Varying a minibinder against a uracil-DNA glycosylase-like protein

The starting design is a 79-residue minibinder that sets its second and third helices, and the loop between them, against a uracil-DNA glycosylase-like domain-containing protein from Comamonadaceae.

Starting design: QRPPTPVVRRFRRLAAASARVLADPGNAGAYDLDGLIASIDEFADYADDVDDDDPDPAGITDEQLEEFMAAYLEIKALA

Target: MHFHRGRHPTAFIFSAPGAKEKASGKPVTGDTGTNLEEALAYLADARPDVFPSRTRYDYRITNAFATPLARSLGDRRTEATREEILSPENVLRVKQELKGIPLVVLCGAKAAYLADVLRESGFQVVRCSHTGNRGLVSKHNAASKGGATPEARRALRIRAWAQCLLEQLPVERG

Predicted structure:
Amino acid sequence: MHFHRGRHPTAFIFSAPGAKEKASGKPVTGDTGTNLEEALAYLADARPDVFPSRTRYDYRITNAFATPLARSLGDRRTEATREEILSPENVLRVKQELKGIPLVVLCGAKAAYLADVLRESGFQVVRCSHTGNRGLVSKHNAASKGGATPEARRALRIRAWAQCLLEQLPVERG
Amino acid sequence: QRPPTPVVRRFRRLAAASARVLADPGNAGAYDLDGLIASIDEFADYADDVDDDDPDPAGITDEQLEEFMAAYLEIKALA
């Protein structure tokens, strides 16, 4: 179970813990977390009222499925099923971990299965791609056009991810 | 040497289908482009959740996925 409480009123939900997360006992310790922190620089600049910190662990972080899944861990599968994610027991766990959080950012296709049930429970829900390299390429590759290096293309995708999130937030009043 | 996983086989089939369409863009009407686009969208959602830190050695590189998603944009422009 790789839950991080944080201290700000925004949560990020990812798919499931991977091999690095199992080894460290902390969520988002791989490229997922590195890319999220790079995105937080843009988010904190644009909407400091929602994202006051550039540090990933100042936010609540959890996963749509609590059990680590990875090929390096000997698993024959790398993702949870929709039925597992929407099981009453798992939904209750997620809601308990999100208690007191008004805004939830769902990161990736598996986390997105929770969107309707969380909205019905009164959470404000924003849907984004996963922040892993594969998620960014799968969902934001168009933004990387014109990047001369792999690192420049990655940075452009991260910026596009952050812009997509910002477009879903309520307009800040004046 | 392990055989390709289902995700790698799906990737290779979709990449080959995309390459066939793009090799003959003047005949794009002969292909089920909407079906191909839908299949690539489904694959992209699946790939969205793959752990970056646990790649299959015989699997899909970041560069291959990038090229695949660039081809997808070209397919959409034909549809």
């Amino acid at each position: 179970m790789h839950f991080h409480r944080g201290r700000h009123p925004t949560a990020f939900i990812f798919s499931a813990p991977g091999a690095k997360e199992k080894a460290s006992g902390k969520p988002v310790t791989g490229d997922t977390g590195t890319n999220l922190e790079e995105a937080l620089a843009y988010l904190a600049d644009a909407r400091p009222d929602v994202f006051p910190s550039r540090t990933r662990y100042d936010y609540r972080i959890t996963n749509a499925f609590a059990t680590p899944l990875a090929r390096s861990l000997g698993d024959r599968r790398t993702e949870a099923t929709r039925e597992e994610i929407l099981s009453p027991e798992n939904v209750l766990r997620v809601k308990q971990e999100l208690k007191g959080i008004p805004l939830v950012v769902l990161c990736g296709a598996k986390a997105a299965y929770l969107a309707d049930v969380l909205r019905e429970s009164g959470f404000q829900v924003v849907r984004c791609s996963h922040t892993g390299n594969r998620g960014l390429v799968s969902k934001h590759n168009a933004a990387s056009k014109g990047g001369a290096t792999p690192e420049a293309r990655r940075a452009l995708r991260i910026r596009a991810w952050a812009q997509c999130l910002l477009e879903q937030l309520p307009v800040e009043r004046g | 040497q392990r055989p390709p996983t289902p995700v790698v086989r799906r990737f290779r089939r979709l990449a080959a289908a995309s390459a066939r369409v793009l090799a003959d863009p003047g005949n794009a009407g002969a292909y089920d482009l909407d079906g191909l686009i839908a299949s690539i969208d489904e694959f992209a959602d699946y790939a969205d959740d793959v752990d970056d830190d646990d790649p299959d050695p015989a699997g899909i590189t970041d560069e291959q996925l990038e090229e695949f998603m660039a081809a997808y944009l070209e397919i959409k422009a034909l549809a």

On the binder's helix 2, Asp45 pairs with target Lys139, while Asp48 and Asp49 hydrogen-bond to the target backbone. The acidic loop lies along target Lys20, Arg71 and Arg134. On helix 3, Leu65 and Met69 cover target Val137, and Glu66 pairs with target Arg153 and Arg157. All structures and effects on binding here are computed predictions, not measurements.

Each step mutates the parent sequence, meaning the best binder so far.

Problem: Loop residue Pro57 has no lasting contact with the target. Does P57F raise binding?

Solution: It is predicted to, and P57F joins the parent sequence. Phe57 rests against target Arg134, which trades a hydrogen bond with the binder's Ile60 backbone for one with Asp52's. An aromatic ring probably suits the arginine's long, flat-ended side chain.

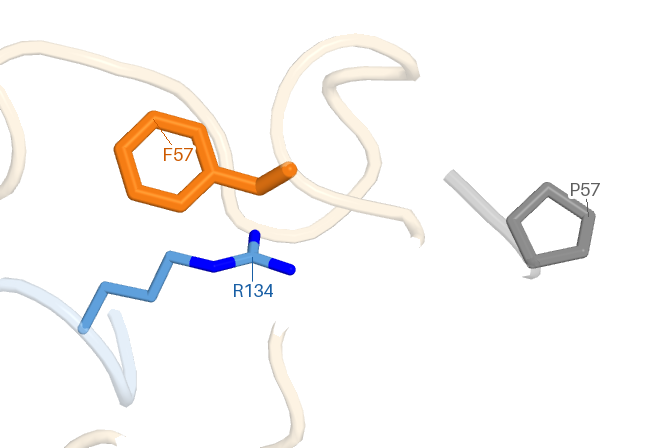
P57F beside target Arg134, with the old side chain gray (overlaid on the new pose), the new one orange and the target blue. These views use one predicted model apiece and draw its polar contacts as dashes; the text follows the consensus of the predictions, so the two can differ.

Problem: Tyr46 on helix 2 now makes no consistent target contact. Does Y46L damage the interface?

Solution: No, binding is predicted to benefit, and Y46L is kept. Leu46 has no regular partner either, so its contacts leave the gain unexplained. Elsewhere, binder Asp51 gains a hydrogen bond to target Thr32, and binder Asp56 a salt bridge to target Arg77.

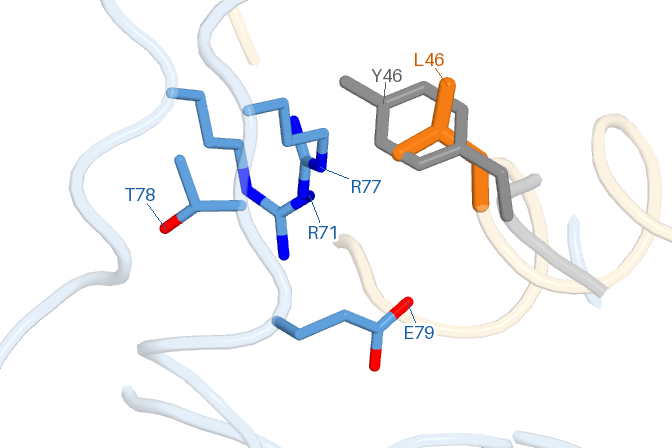
Y46L with target Arg71, Arg77, Thr78 and Glu79.

Problem: Met69 on helix 3 lies against target Val137, Ser138 and Asn141. Does the M69S variant bind less or more avidly than the parent sequence?

Solution: Far less avidly, by prediction, so Met69 stays. Serine hydrogen-bonds to Asn141 but no longer reaches the other two. A polar bond apparently cannot replace methionine's long nonpolar surface.

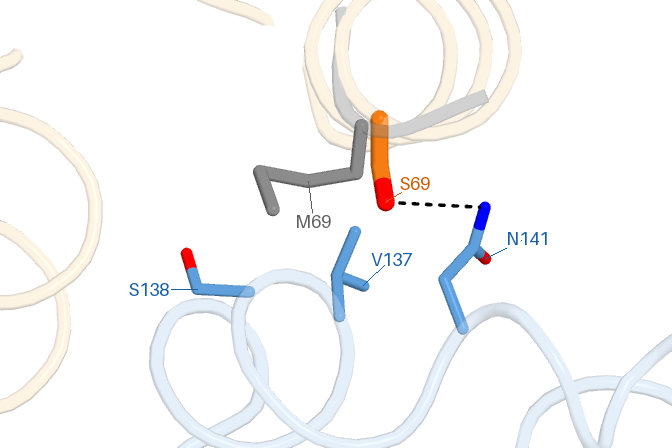
M69S with target Val137, Ser138 and Asn141.

Problem: Asp62 on helix 3 now only grazes target Asn133. Should I worry that D62L might wreck binding?

Solution: No, it is expected to enhance it, and D62L is carried forward. Leu62 nestles against target Asn133, Arg134 and Val137, probably extending the nonpolar patch formed by binder Leu65 and Met69.

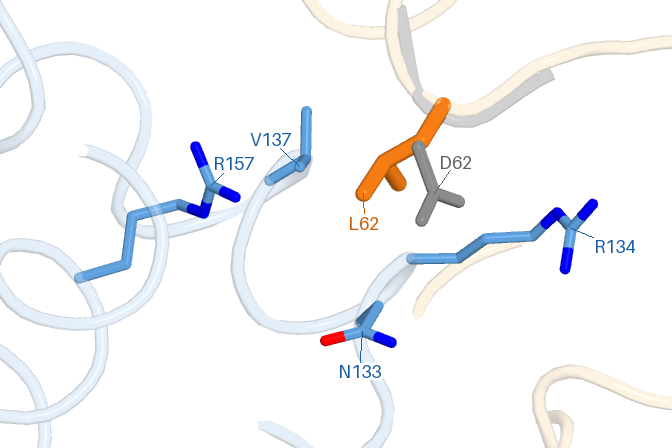
D62L with target Asn133, Arg134, Val137 and Arg157.

Problem: Glu66 on helix 3 touches target Val137 and forms salt bridges with Arg153 and Arg157. Does E66R raise binding?

Solution: It doesn't; predicted binding falls, and Glu66 stays. Arg66 keeps a backbone hydrogen bond to target Asn141, but loses the bridges and puts a positive charge near Arg153, which likely repels it.

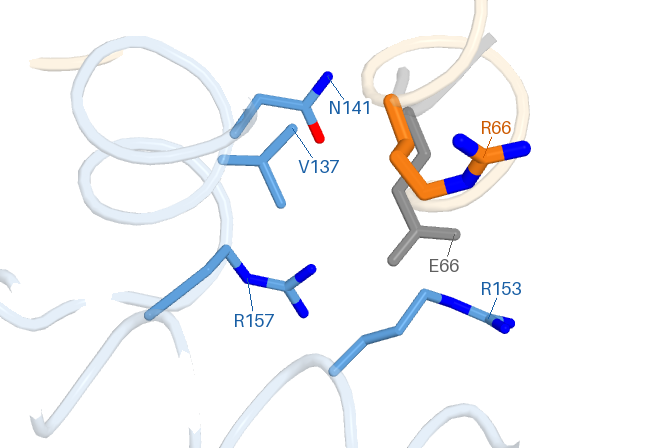
E66R with target Val137, Asn141, Arg153 and Arg157.

Problem: Does E66Q, which replaces that same arginine-paired glutamate with a neutral amide, damage the interface?

Solution: Yes, modelled binding suffers, and the mutation is dropped. Gln66 still contacts target Val137 and Asn141 but forms no salt bridges. Since glutamine is about the size of glutamate, the negative charge itself seems to matter.

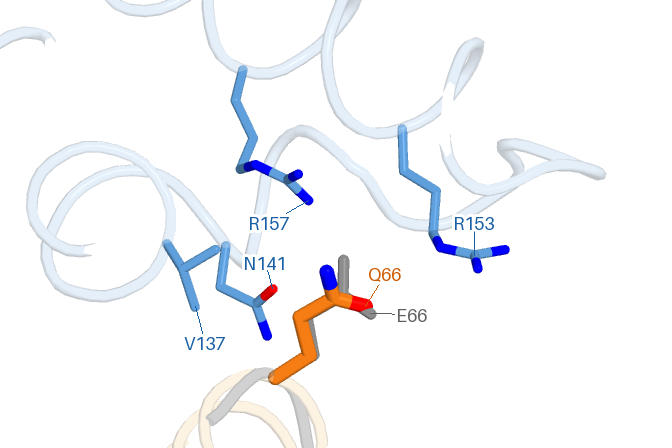
E66Q with target Val137, Asn141, Arg153 and Arg157.

Problem: Asp49 on helix 2 hydrogen-bonds to target Ser15 and the backbone of Ala109 and Lys110, and pairs with Lys110's charge. Does the D49N variant bind less or more avidly?

Solution: About equally avidly, as computed, so the parent sequence stands. Asn49 keeps the bonds to the target backbone without the salt bridge, while binder Asp53 gains a bridge to target Lys20. The charge at position 49 appears dispensable.

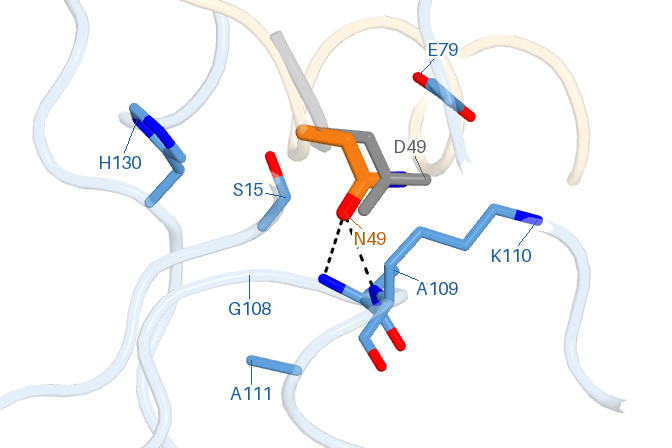
D49N with target Ser15, Ala109, Lys110 and their neighbours.

Problem: Leu62 on helix 3 sits against target Asn133, Arg134 and Val137. Is L62W a reason to worry about binding?

Solution: Yes, binding is predicted to worsen greatly, and Leu62 stays. Trp62 touches Asn133 and Arg134 but loses Val137. The rigid ring system is probably too bulky to settle where leucine fits.

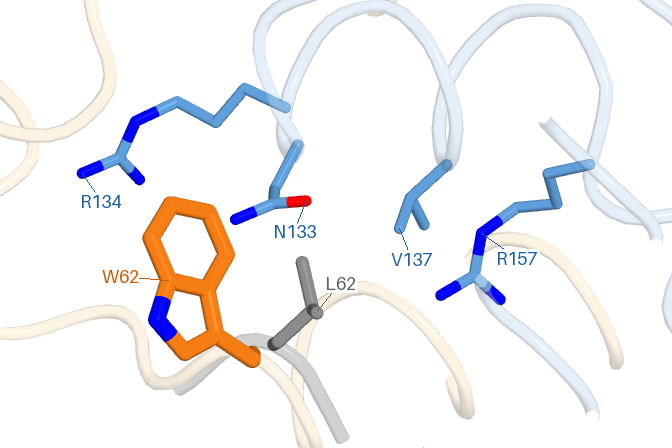
L62W with target Asn133, Arg134, Val137 and Arg157.

Problem: Ala70 on helix 3 just brushes target Asn141. Does A70V strengthen binding?

Solution: It doesn't; predicted binding is about flat, and Ala70 remains. Valine makes the same glancing contact, suggesting a position on the rim. Binder Asp49 loses its bond to target Ser15, and binder Glu66 its packing against target Arg153, at no evident cost.

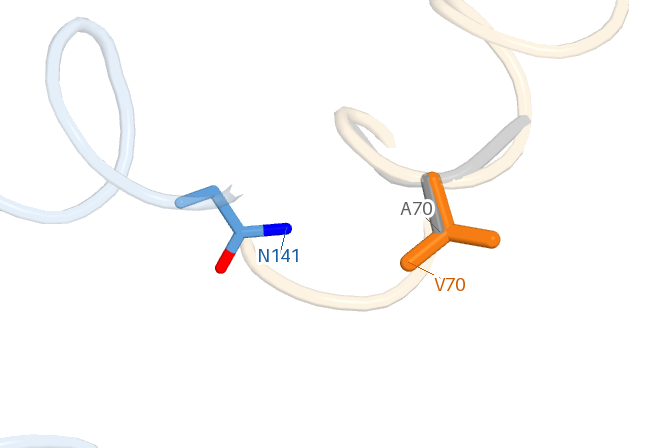
A70V with target Asn141.

Problem: Ala44 on helix 2 lightly touches target Ser138 and Lys139. Does A44H harm the interface?

Solution: Yes, predicted binding suffers badly, and the step is discarded. His44 presses against Ser138, while binder Asp48, Leu62 and Leu73 lose their packing with target Gly135, Arg134 and Ala142, respectively. The larger side chain may wedge the proteins apart.

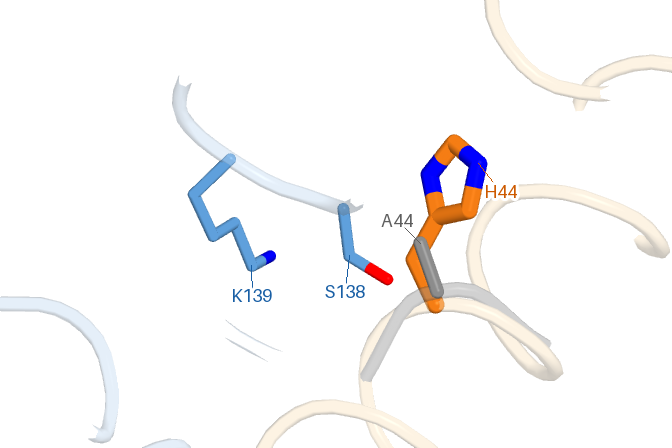
A44H with target Ser138 and Lys139.

Problem: Loop residue Asp52 touches target Gly132, hydrogen-bonds to Asn133 and Arg134, and forms a salt bridge with Arg134, while lying near the target's acidic Asp31. Does the D52W variant bind less or more avidly?

Solution: Less avidly in the prediction, so Asp52 stays. Trp52 retains only the bond from its own backbone to Arg134. The carboxylate's polar network seems to outweigh any repulsion from Asp31.

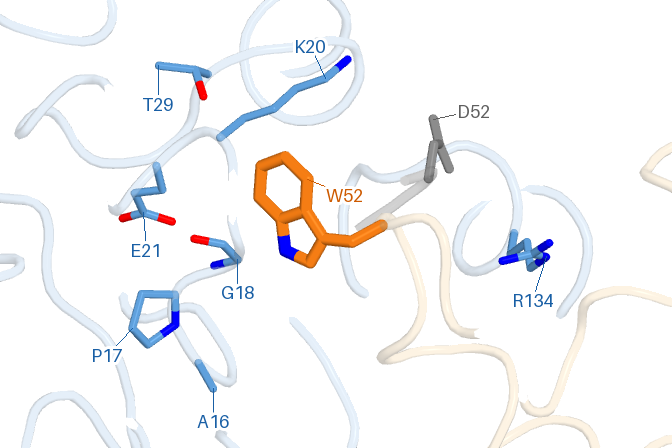
D52W with target residues including Lys20, Glu21 and Arg134.

Problem: Should I worry about L62R, which puts a charge where binder Leu62 meets target Asn133, Arg134 and Val137?

Solution: Yes, binding is expected to weaken, and leucine is retained. Arg62 packs only against Asn133 and approaches the positive target Arg157. Together with aspartate and tryptophan, this suggests the site prefers a medium-sized nonpolar residue.

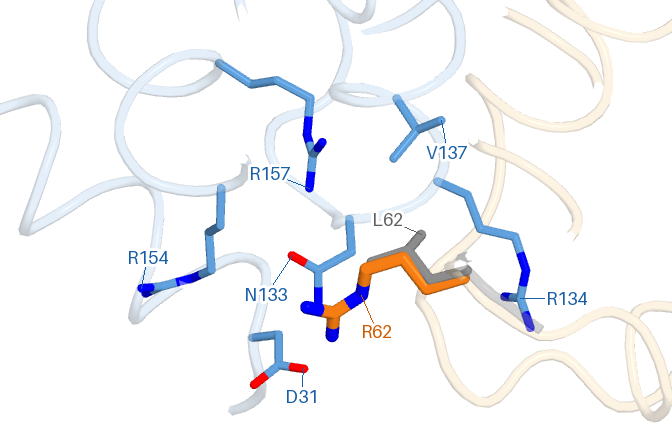
L62R with target Asn133, Arg134, Val137, Arg157 and their neighbours.

Problem: Ala47 on helix 2 skims target Arg134, Gly135 and Ser138. Does A47W raise binding?

Solution: It doesn't; it lowers computed binding and is set aside. Trp47 makes only faint contact, while binder Asp48 loses its packing with target Ser129 and Gly135 and its bond to the His130 backbone. The bulk may dislodge Asp48.

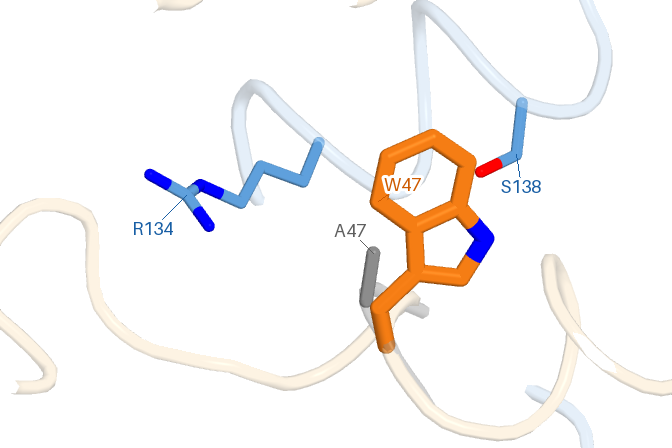
A47W with target Arg134 and Ser138.

Problem: Loop residue Asp56 now has only marginal contact with target Arg77. Does D56Q damage the interface?

Solution: No, binding is predicted to hold, and the parent sequence is unchanged. Gln56 merely grazes target Leu73 instead, so neither side chain appears to contribute much here.

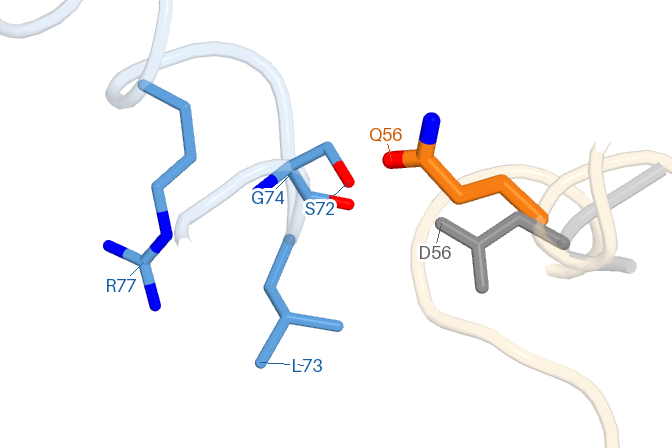
D56Q with target Ser72, Leu73, Gly74 and Arg77.

Problem: A47Y places a phenol ring where binder Ala47 brushes target Arg134, Gly135 and Ser138. Does this variant bind less or more avidly than the parent sequence?

Solution: Less avidly, as modelled, so Ala47 stays. Tyr47 does pack against Arg134 and Ser138, but binder Asp48 loses packing with target Ser129, Gly135 and Lys139. Both aromatic mutations seem to unsettle this neighbour.

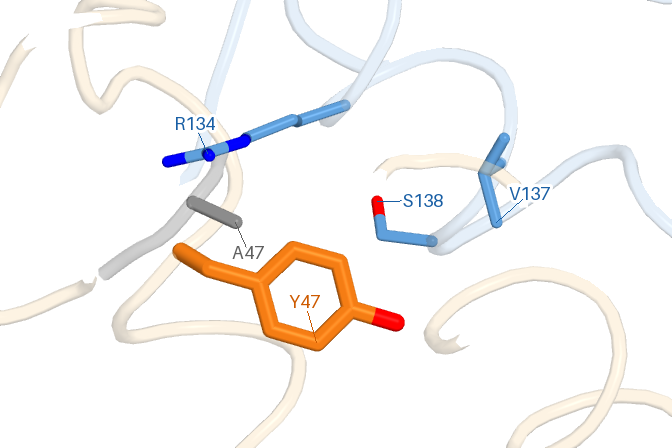
A47Y with target Arg134, Val137 and Ser138.

Problem: Glu63 on helix 3 scarcely reaches target Pro150. Should I fear that E63D will spoil binding?

Solution: No, it leaves predicted binding about the same, and Glu63 remains. Asp63 only brushes target Arg153, which loses its packing with binder Glu66. Position 63 looks peripheral.

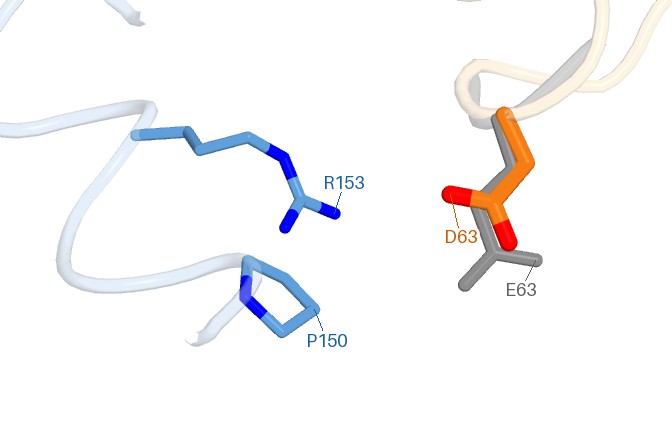
E63D with target Pro150 and Arg153.

Problem: Binder Asp49 still bonds to target Ser15, Ala109 and Lys110 from helix 2. Does D49S raise binding?

Solution: It does in the prediction, and D49S enters the parent sequence. Ser49 gives up the salt bridge and the bonds to the target backbone, but touches Lys110 and bonds to Ser15 through its own backbone. Binder Asp48 gains a backbone-to-backbone hydrogen bond with Ala109. Being smaller than aspartate or asparagine, serine may let the helix seat more closely.

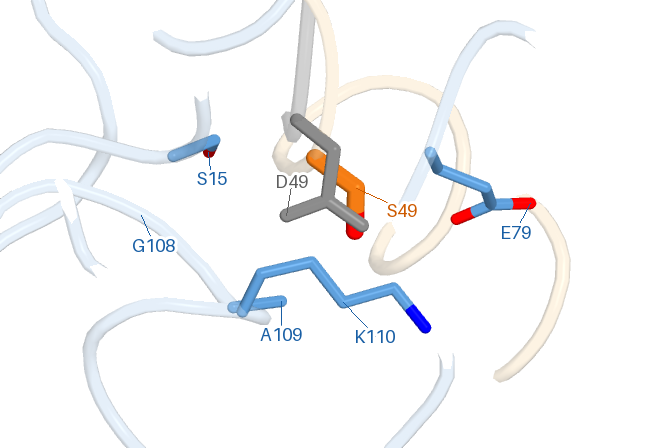
D49S with target Ser15, Glu79, Gly108, Ala109 and Lys110.

Problem: Loop residue Asp54 touches target Thr78 and hydrogen-bonds to it. Does D54L damage the interface?

Solution: Yes, binding is expected to suffer, and Asp54 stays. Leu54 still touches Thr78, but its side chain cannot form the hydrogen bond, which probably explains the loss. Binder Asp51 also comes near the like-charged target Glu21.

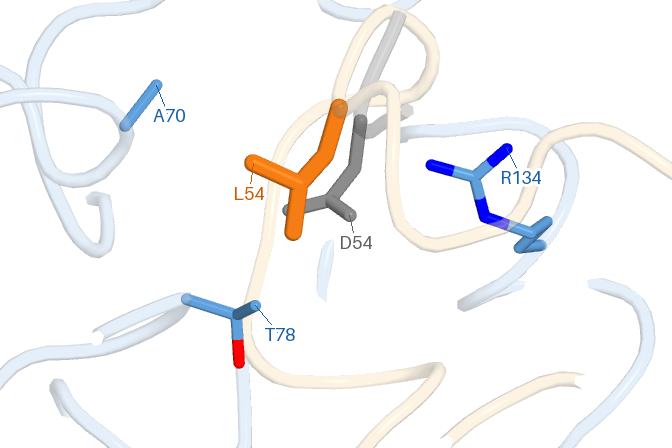
D54L with target Ala70, Thr78 and Arg134.

The best design overall is Y46L+D49S+P57F+D62L. It is predicted to bind far better than the starting design, and its interface is modelled with confidence.

Final design: QRPPTPVVRRFRRLAAASARVLADPGNAGAYDLDGLIASIDEFADLADSVDDDDPDFAGITLEQLEEFMAAYLEIKALA

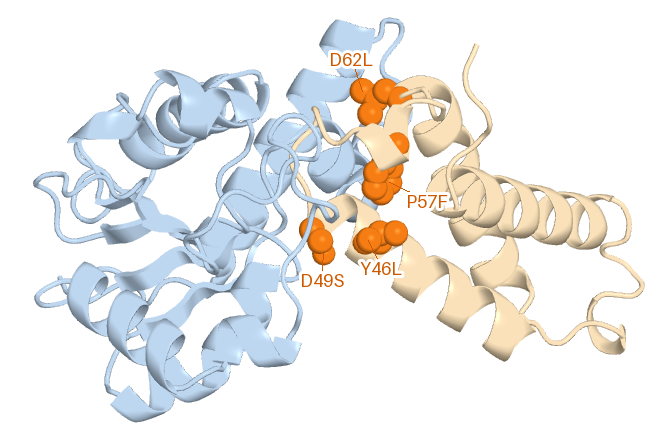
The final complex, with the target pale blue, the binder pale orange and the side chains that differ from the start as orange spheres.

Against this target, the predictions favor nonpolar packing along the target helix from Asn133 to Ala142. The binder supplies an aromatic ring at 57, a medium-sized aliphatic residue at 62 and a long nonpolar side chain at 69. Its Leu65 and Leu73 share this surface, though neither is varied here.

Around that patch, they favor acidic binder residues with specific target partners: Glu66 for Arg153 and Arg157, Asp52 for Asn133 and Arg134, and Asp54 for Thr78. Binder Asp45 and Asp48, also unvaried, appear to anchor helix 2. That helix does best with small residues nearby, alanine at 44 and 47 and serine at 49. Leucine is preferred to tyrosine at 46 for no clear reason, while the mutations tried at 56, 63 and 70 matter little.

The predictions argue against bulky rings at binder positions 44, 47, 52 and 62, either charge at 62, trimming Met69 to serine, and removing the carboxylates at 52, 54 and 66.